Substitutions in a minibinder against a putative phage head tail adaptor

The target, a putative head tail adaptor from an unclassified Caudoviricetes virus, possibly a single domain of it: MAKSVRTGEMRTAVEFYSVEHGINANGFPTETEKALFSGPVACKWVTAHGSEAMENMRLNLEQTATLTTRYTPKITVRSRCRRKDDPAGQEWEIVNLNDVEGRHKTLEIYVRRVVKA

The starting 64-residue minibinder: QFVIYGDKEIDVEDLTKEQVEEYIAFLEILVRTFEEMGDTEDPEYQVYKRNLRILQEELKEKYN

The predicted pose of the binder on its target:
């Protein structure tokens, strides 16, 4: 049964949002966050570890994780997310999505950590 | 009275107040997940809504 997430495995509350770019009245660029849902949603969260994490460090890549949740078209590759249980509020950006077997039941979400200079 | 969580039946009389509060918090997130993603026809959704209501009433009745 490797095709869908069981609800008991969705133990991480995750806030999803989009970043909207605009220009204020003075001509300066702005960024605003817009929540995709009314609050956090449940996901399975698996952070990269072991040989995958070591390879990411060797290639100077940021840390990655795989999220699994119920299917939704609202989450796109332009979305970002934060874990509710992370007091530092680390942002993660979405690098890819997979509608598992095209069934519109389970969405796999591949994310990487956003690092500011 | 029993609630169903995952594949387990849990007797609410066996729960501490802290466990009830933890289950309520998580069930609220699960219910939101199903509602926001349009999964309200899934039988599990009704189970989680029922469980949430039972635990909320337990918290109100027994501990406050």
């Amino acid at each position: 049964m490797a095709k869908s997430v069981r609800t008991g495995e969705m133990r991480t509350a995750v806030e999803f949002y989009s970043v909207e770019h605009g220009i204020n009245a003075n001509g300066f660029p702005t960024e605003t966050e817009k929540a995709l849902f009314s609050g956090p949603v449940a996901c399975k969260w698996v952070t990269a570890h072991g040989s995958e994490a070591m390879e990411n460090m060797r290639l100077n890549l940021e840390q990655t994780a795989t999220l699994t949740t119920r299917y939704t078209p609202k989450i796109t590759v332009r979305s970002r997310c934060r874990r509710k249980d992370d007091p530092a509020g680390q942002e993660w950006e979405i690098v890819n999505l997979n509608d598992v077997e095209g069934r519109h039941k389970t969405l796999e979400i591949y994310v990487r950590r956003v690092v500011k200079a | 009275q029993f609630v169903i969580y995952g594949d387990k039946e849990i007797d609410v009389e066996d729960l501490t107040k802290e466990q009830v509060e933890e289950y309520i918090a998580f069930l609220e997130i699960l219910v939101r997940t199903f509602e926001e993603m349009g999964d309200t026809e899934d039988p599990e959704y009704q189970v989680y809504k029922r469980n949430l209501r039972i635990l909320q009433e337990e918290l109100k009745e027994k501990y406050n």

The site combines target strand residues A13, V41, A42, T69 and R70, the neighbouring loops, and T7 on a helix. The binder lays its first helix across this surface, from F26 at target M10 and R11 to E36 and M37 beside target F37. Binder D39 and D42, in the following loop, pair with target R70, while E44 and Y48 on the second helix reach target T7.

All structures and outcomes here are computed, and none has been confirmed by experiment. Each mutant is made from, and compared with, the best design so far, called the template. Residues belong to the binder unless labelled as the target's.

1. F26->L + E36->A + M37->L + D42->N comes out far behind in the prediction. The mutant has no reliable placement, so only the old contacts can guide us. Alanine cannot make E36's hydrogen bonds to target S38 or its salt bridge to target K74, and asparagine lacks the charge D42 offers target R70. Either could contribute.

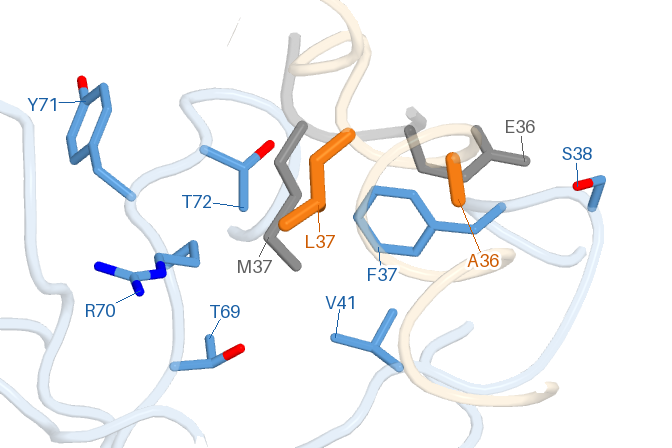
M37->L and E36->A near target F37, S38, V41 and R70, with old side chains gray, new ones orange and target residues blue. Dashes in these pictures mark polar contacts in a single prediction; a bond that most other predictions lack is treated as absent in the text.

2. Y48->A leaves computed binding about level. The tyrosine's hydrogen bond and packing with target T7 disappear, while F26 picks up target T12, A13 and A42. The ring seems dispensable, and the template stays.

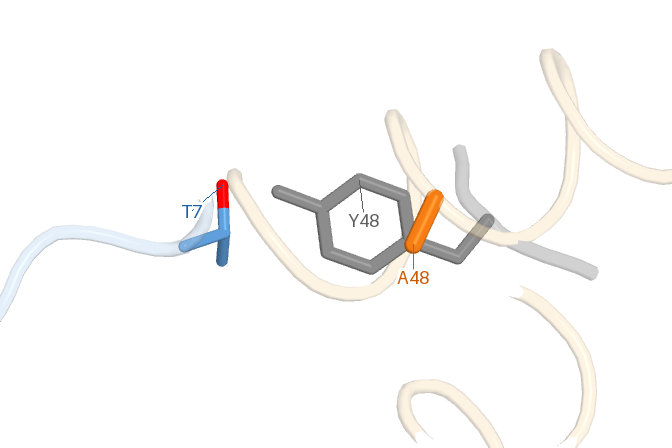
Y48->A beside target T7.

3. F26->S + F34->W + M37->K + D39->E underperforms in silico, and its position on the target is uncertain. Lysine would put a positive charge where M37 lies against target F37, V41, T72 and the likewise positive R70. That is a plausible cost, but it cannot be separated from the other substitutions.

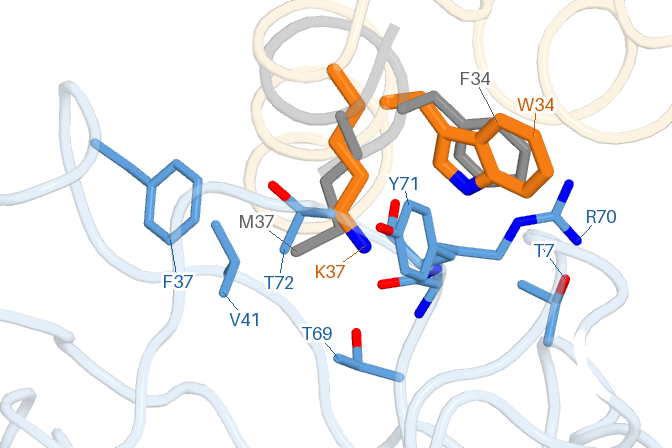
M37->K and F34->W laid onto the template's pose, near target T7, F37, V41 and R70.

4. With D42->E, the prediction hardly moves, and the substitution is not kept. The longer acid trades its salt bridge with target R70 for one with target K105. Y5 gains contact with target T7 as E44 loses its hydrogen bond there, so the exchanges may cancel.

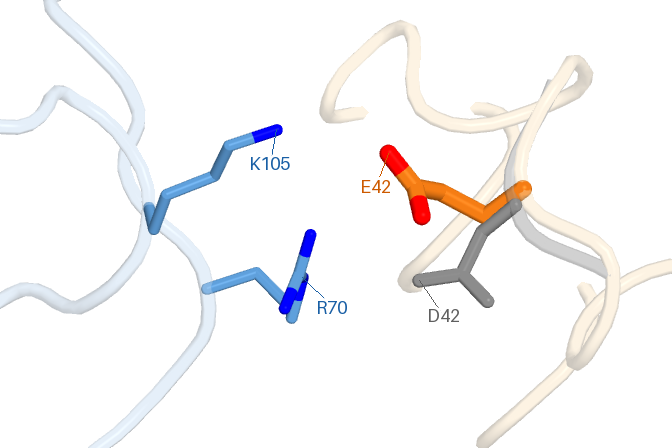
D42->E with target R70 and K105.

5. I29->V + E36->R + D39->P + E44->A sends computed binding sharply down, with no dependable pose. Arginine reverses the charge facing target K74, proline removes an acid from target R70 and constrains the loop, and alanine gives up a hydrogen bond to target T7. Their shares in the loss are unknown.

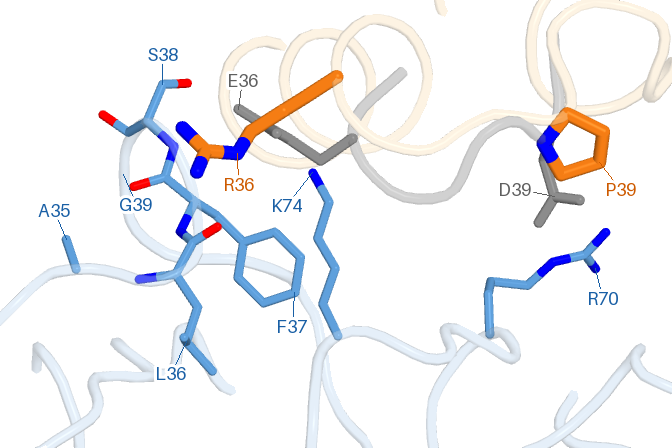
E36->R and D39->P laid onto the template's pose, near target F37, S38, R70 and K74.

6. F26->P + E36->D + D39->E + D42->F also falls far behind in the prediction, and cannot be placed with confidence. Proline may distort the first helix, aspartate may be too short for E36's bonds to target S38, and phenylalanine cannot form a salt bridge with target R70.

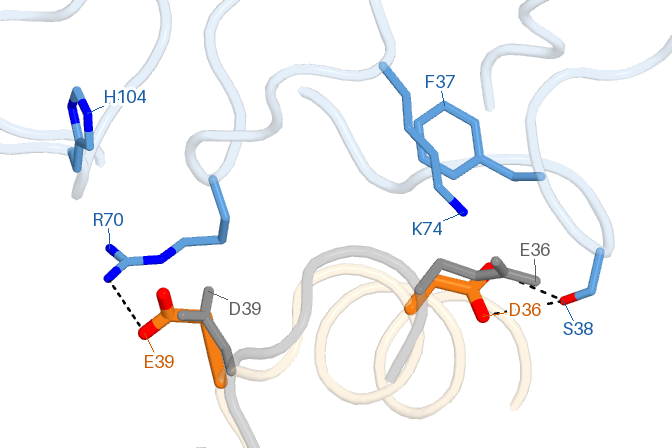
E36->D and D39->E near target F37, S38, R70 and K74.

7. F26->L performs much like the template in silico and is set aside. Leucine only grazes target M10 and R11, where the ring rested against both. That packing apparently adds little, and this substitution alone does not account for mutant 1.

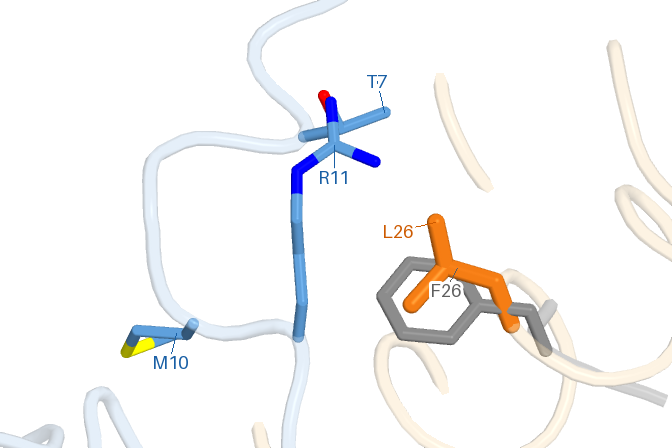
F26->L near target T7, M10 and R11.

8. E44->D comes out ahead in the prediction and becomes the template. Aspartate keeps the hydrogen bond to target T7 and now also sits against that residue, although F34 loses contact with target R70. The shorter, less flexible acid probably fits this spot more snugly.

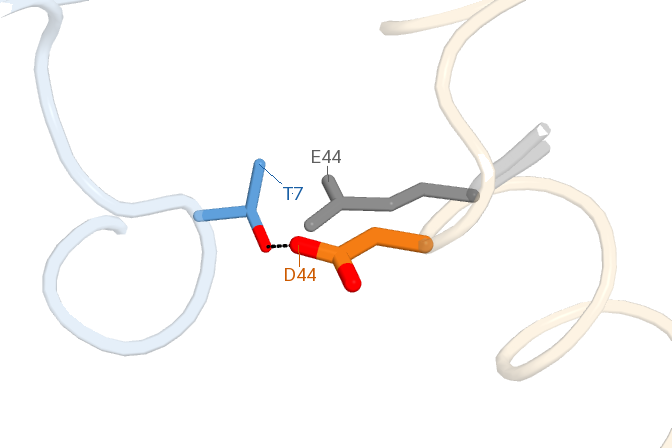
E44->D beside target T7.

9. For I29->V + R32->N + E36->Q + M37->Y, computed binding goes down. Valine keeps the old contacts and adds target P40, and tyrosine hydrogen-bonds to target T69 but leaves target V41. Asparagine retains R32's hydrogen bonds without its packing along target G39 and P40. Glutamine swaps the salt bridge with target K74 for a backbone hydrogen bond, and F34 and D44 lose contacts with target T7. No single cause stands out.

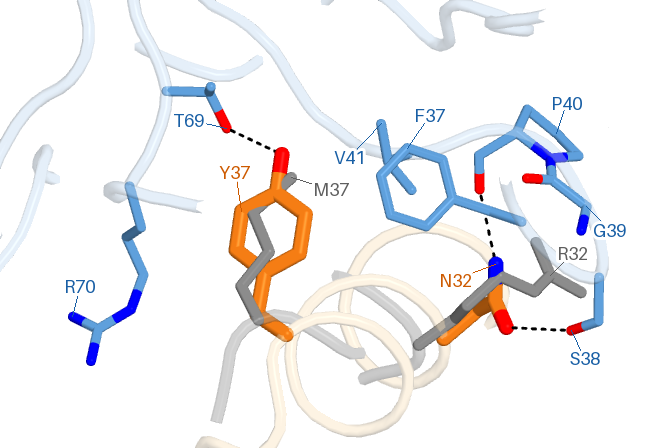
M37->Y and R32->N near target F37, S38, P40, V41 and T69.

10. D39->L underperforms in silico. Leucine lies against target R70 in place of the salt bridge, while D44 takes up pairing with that arginine and F34 touches it again. However, I29, T33 and M37 all lose target V41, which suggests the cost in this template is a poorer seating of the first helix.

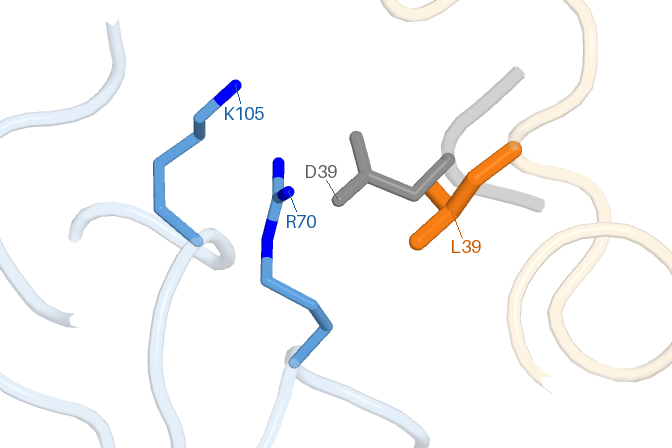
D39->L with target R70 and K105.

11. T33->I produces a large drop in computed binding and leaves no credible pose. The threonine sits on target V41 and hydrogen-bonds to the backbone of target A42. Isoleucine is bulkier and has no hydroxyl, so it probably both crowds the strand and leaves a backbone group without a partner.

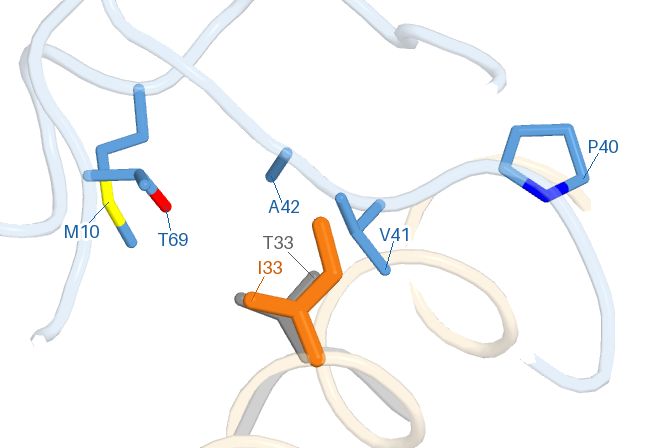
T33->I laid onto the template's pose, near target M10, P40, V41, A42 and T69.

12. G6->E finishes about even in the prediction and is not carried forward. Glycine had no stable contact, whereas glutamate lies against target R11 and forms a salt bridge with it. A peripheral ion pair may gain little over each charge's interactions with water.

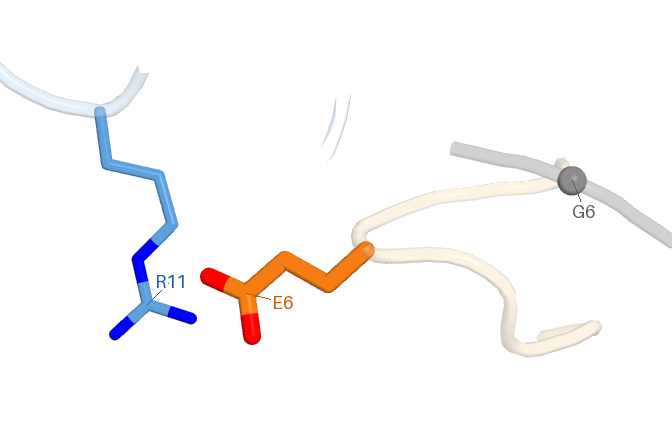
G6->E beside target R11, with the old binder laid onto the new pose.

13. Y5->W + F34->Y + D39->E + D44->N underperforms by a wide margin in silico, and the pose becomes unreliable. The mutant enlarges the rings near target R11 and T7, lengthens the acid at target R70 and neutralises D44. Every mutant so far with D39->E has lost predicted binding, but always alongside other substitutions.

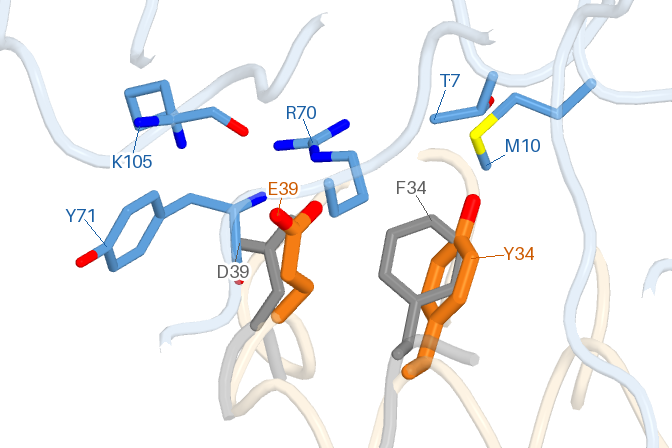
F34->Y and D39->E laid onto the template's pose, near target T7, M10, R70 and K105.

14. With I29->V + M37->F + D39->L + Y63->L, computed binding goes up, and all four enter the template. Valine still covers target A13, V41 and A42. Phenylalanine keeps methionine's contacts with target V41, R70 and T72 and adds the target's own F37. Leucine 39 rests on target R70, position 63 stays clear of the target, and F34 and D44 lose contacts with target T7. Since D39->L alone was unfavourable, context matters: here the contacts of positions 29 and 37 with target V41 survive. The new ring is an attractive explanation, but no mutant isolates it.

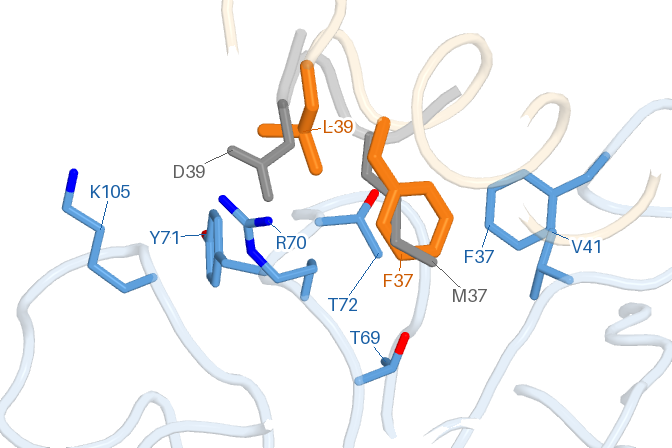
M37->F and D39->L near target F37, V41, R70 and T72.

15. E36->Q comes out behind in the prediction. Glutamine keeps the contacts with target F37 and S38 and adds a hydrogen bond to the backbone of target G39. Despite some gains elsewhere, V29 loses target V41, and R32 loses target G39 and its bond to the target P40 backbone. E36 has no salt bridge in this template, so the likelier cost is a disturbed fit along that segment.

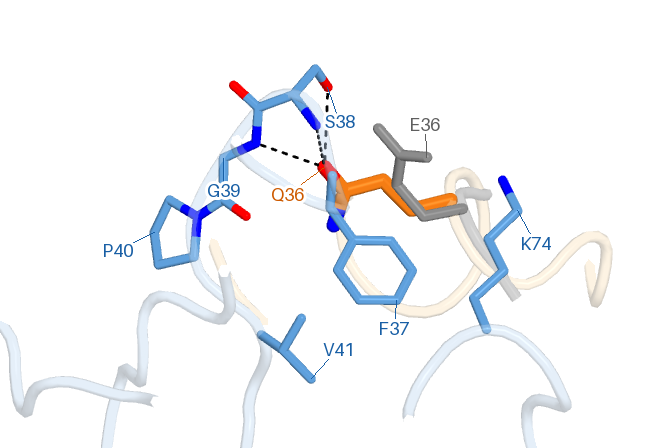
E36->Q near target F37, S38, G39, P40 and K74.

16. V29->P makes no appreciable difference to computed binding, and valine stays. Proline covers the same target A13, V41 and A42, with a backbone hydrogen bond to the last. R32 gains target V41 as T33 loses it, and F26 leaves target M10. A compact nonpolar residue seems sufficient here, even one that usually strains a helix.

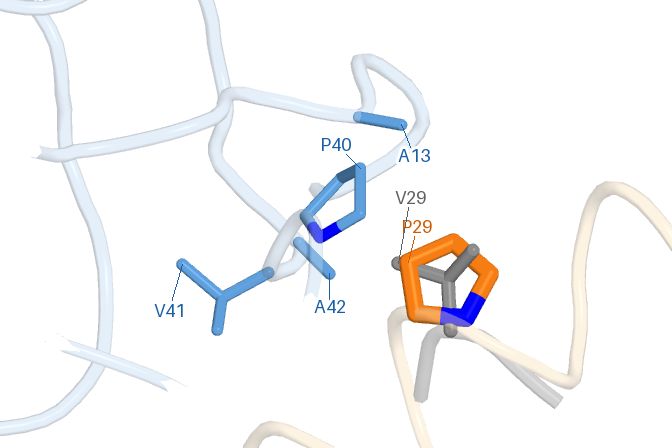
V29->P near target A13, P40, V41 and A42.

17. F26->E + L30->P + R32->S + F37->Y lands far behind in the prediction. Glutamate loses F26's contacts with target M10, R11 and A42, and serine only brushes target P40, where R32 packed and hydrogen-bonded. Proline still meets target T7 and A42 but may bend the helix. Tyrosine keeps the ring's contacts and bonds to target T69, as in mutant 9, evidently without offsetting the losses.

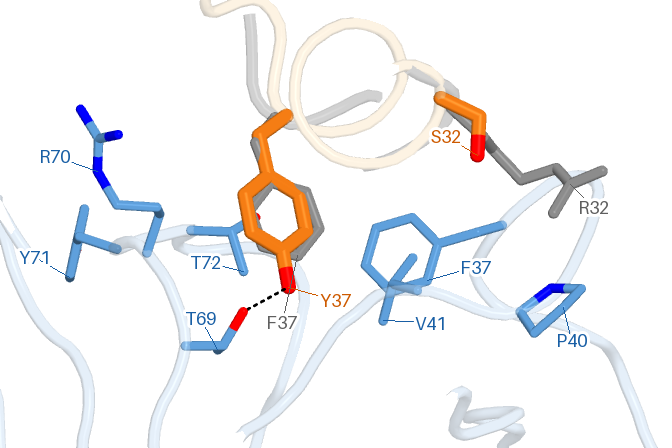
F37->Y and R32->S near target F37, P40, V41, T69 and R70.

18. Y48->S outperforms the template in silico and replaces it. Serine makes no lasting contact, giving up the tyrosine's hold on target T7, and F26 loses target M10. Meanwhile F34 regains target T7, F37 reaches target T69, and E36 gains a backbone hydrogen bond with target K74. Removing the ring may let the binder settle differently. Alanine was neutral in an earlier template, so small size alone does not explain the gain.

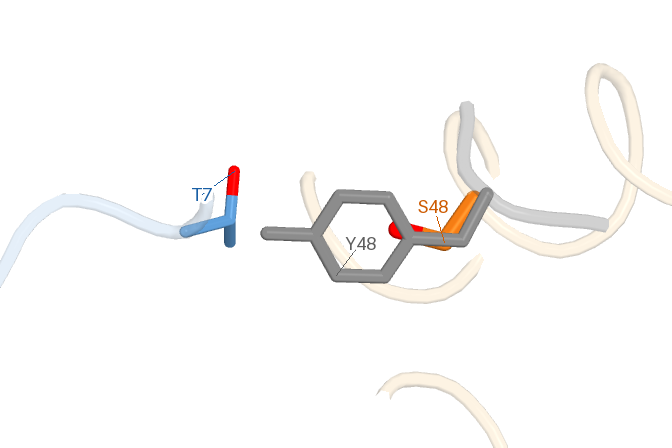
Y48->S beside target T7.

19. F26->Y leaves computed binding essentially unchanged and is not kept. The ring stays on target R11, and its hydroxyl can account for new hydrogen bonds to the backbone of target T7 and M10. D44 also bonds to target T7, but it and F34 lose their contacts with target R70, perhaps cancelling the benefit.

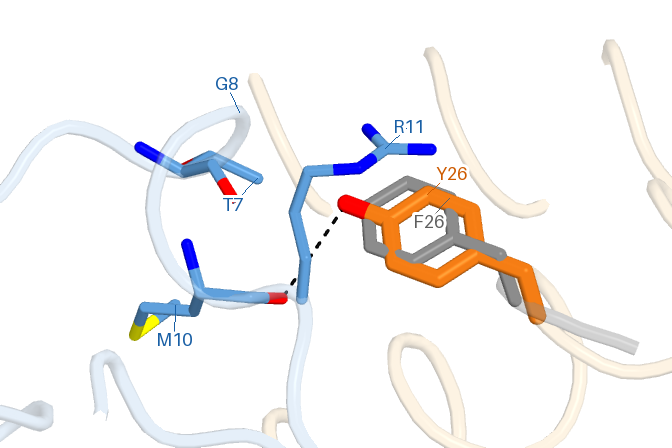
F26->Y near target T7, G8, M10 and R11.

The best design overall is mutant 18, which carries I29->V + M37->F + D39->L + E44->D + Y48->S + Y63->L. It comes out far ahead of the starting design in the prediction, with a confidently modelled interface.

Its sequence: QFVIYGDKEIDVEDLTKEQVEEYIAFLEVLVRTFEEFGLTEDPDYQVSKRNLRILQEELKEKLN

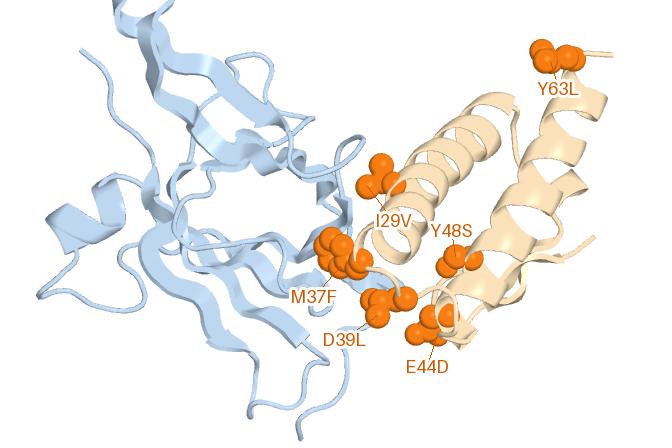
The whole final complex, with the target pale blue, the binder pale orange and side chains that differ from the start as orange spheres.

The predictions favor a binder whose first helix sits closely along target S38 to A42. That means a compact nonpolar residue at 29 over target A13, V41 and A42, a small hydroxyl-bearing threonine at 33 for the target A42 backbone, and glutamate at 36 for target S38. Arginine at 32 and phenylalanine at 37 complete this face in the best design, though neither position was tested alone.

Around target R70, the favored arrangement mixes nonpolar contact from F34, F37 and L39 with salt bridges from D42 and D44, and the short acid at 44 is preferred to glutamate. L30, F34 and D44 cover target T7, so position 48 needs no ring and does well as serine. At the edge by target R11, position 26 accepts leucine, phenylalanine or tyrosine, and an extra salt bridge from position 6 brings no predicted gain.

The predictions argue against isoleucine at 33, glutamine at 36, and leucine at 39 without its accompanying substitutions. More generally, they discourage new contacts that come at the price of the helix's fit against target V41.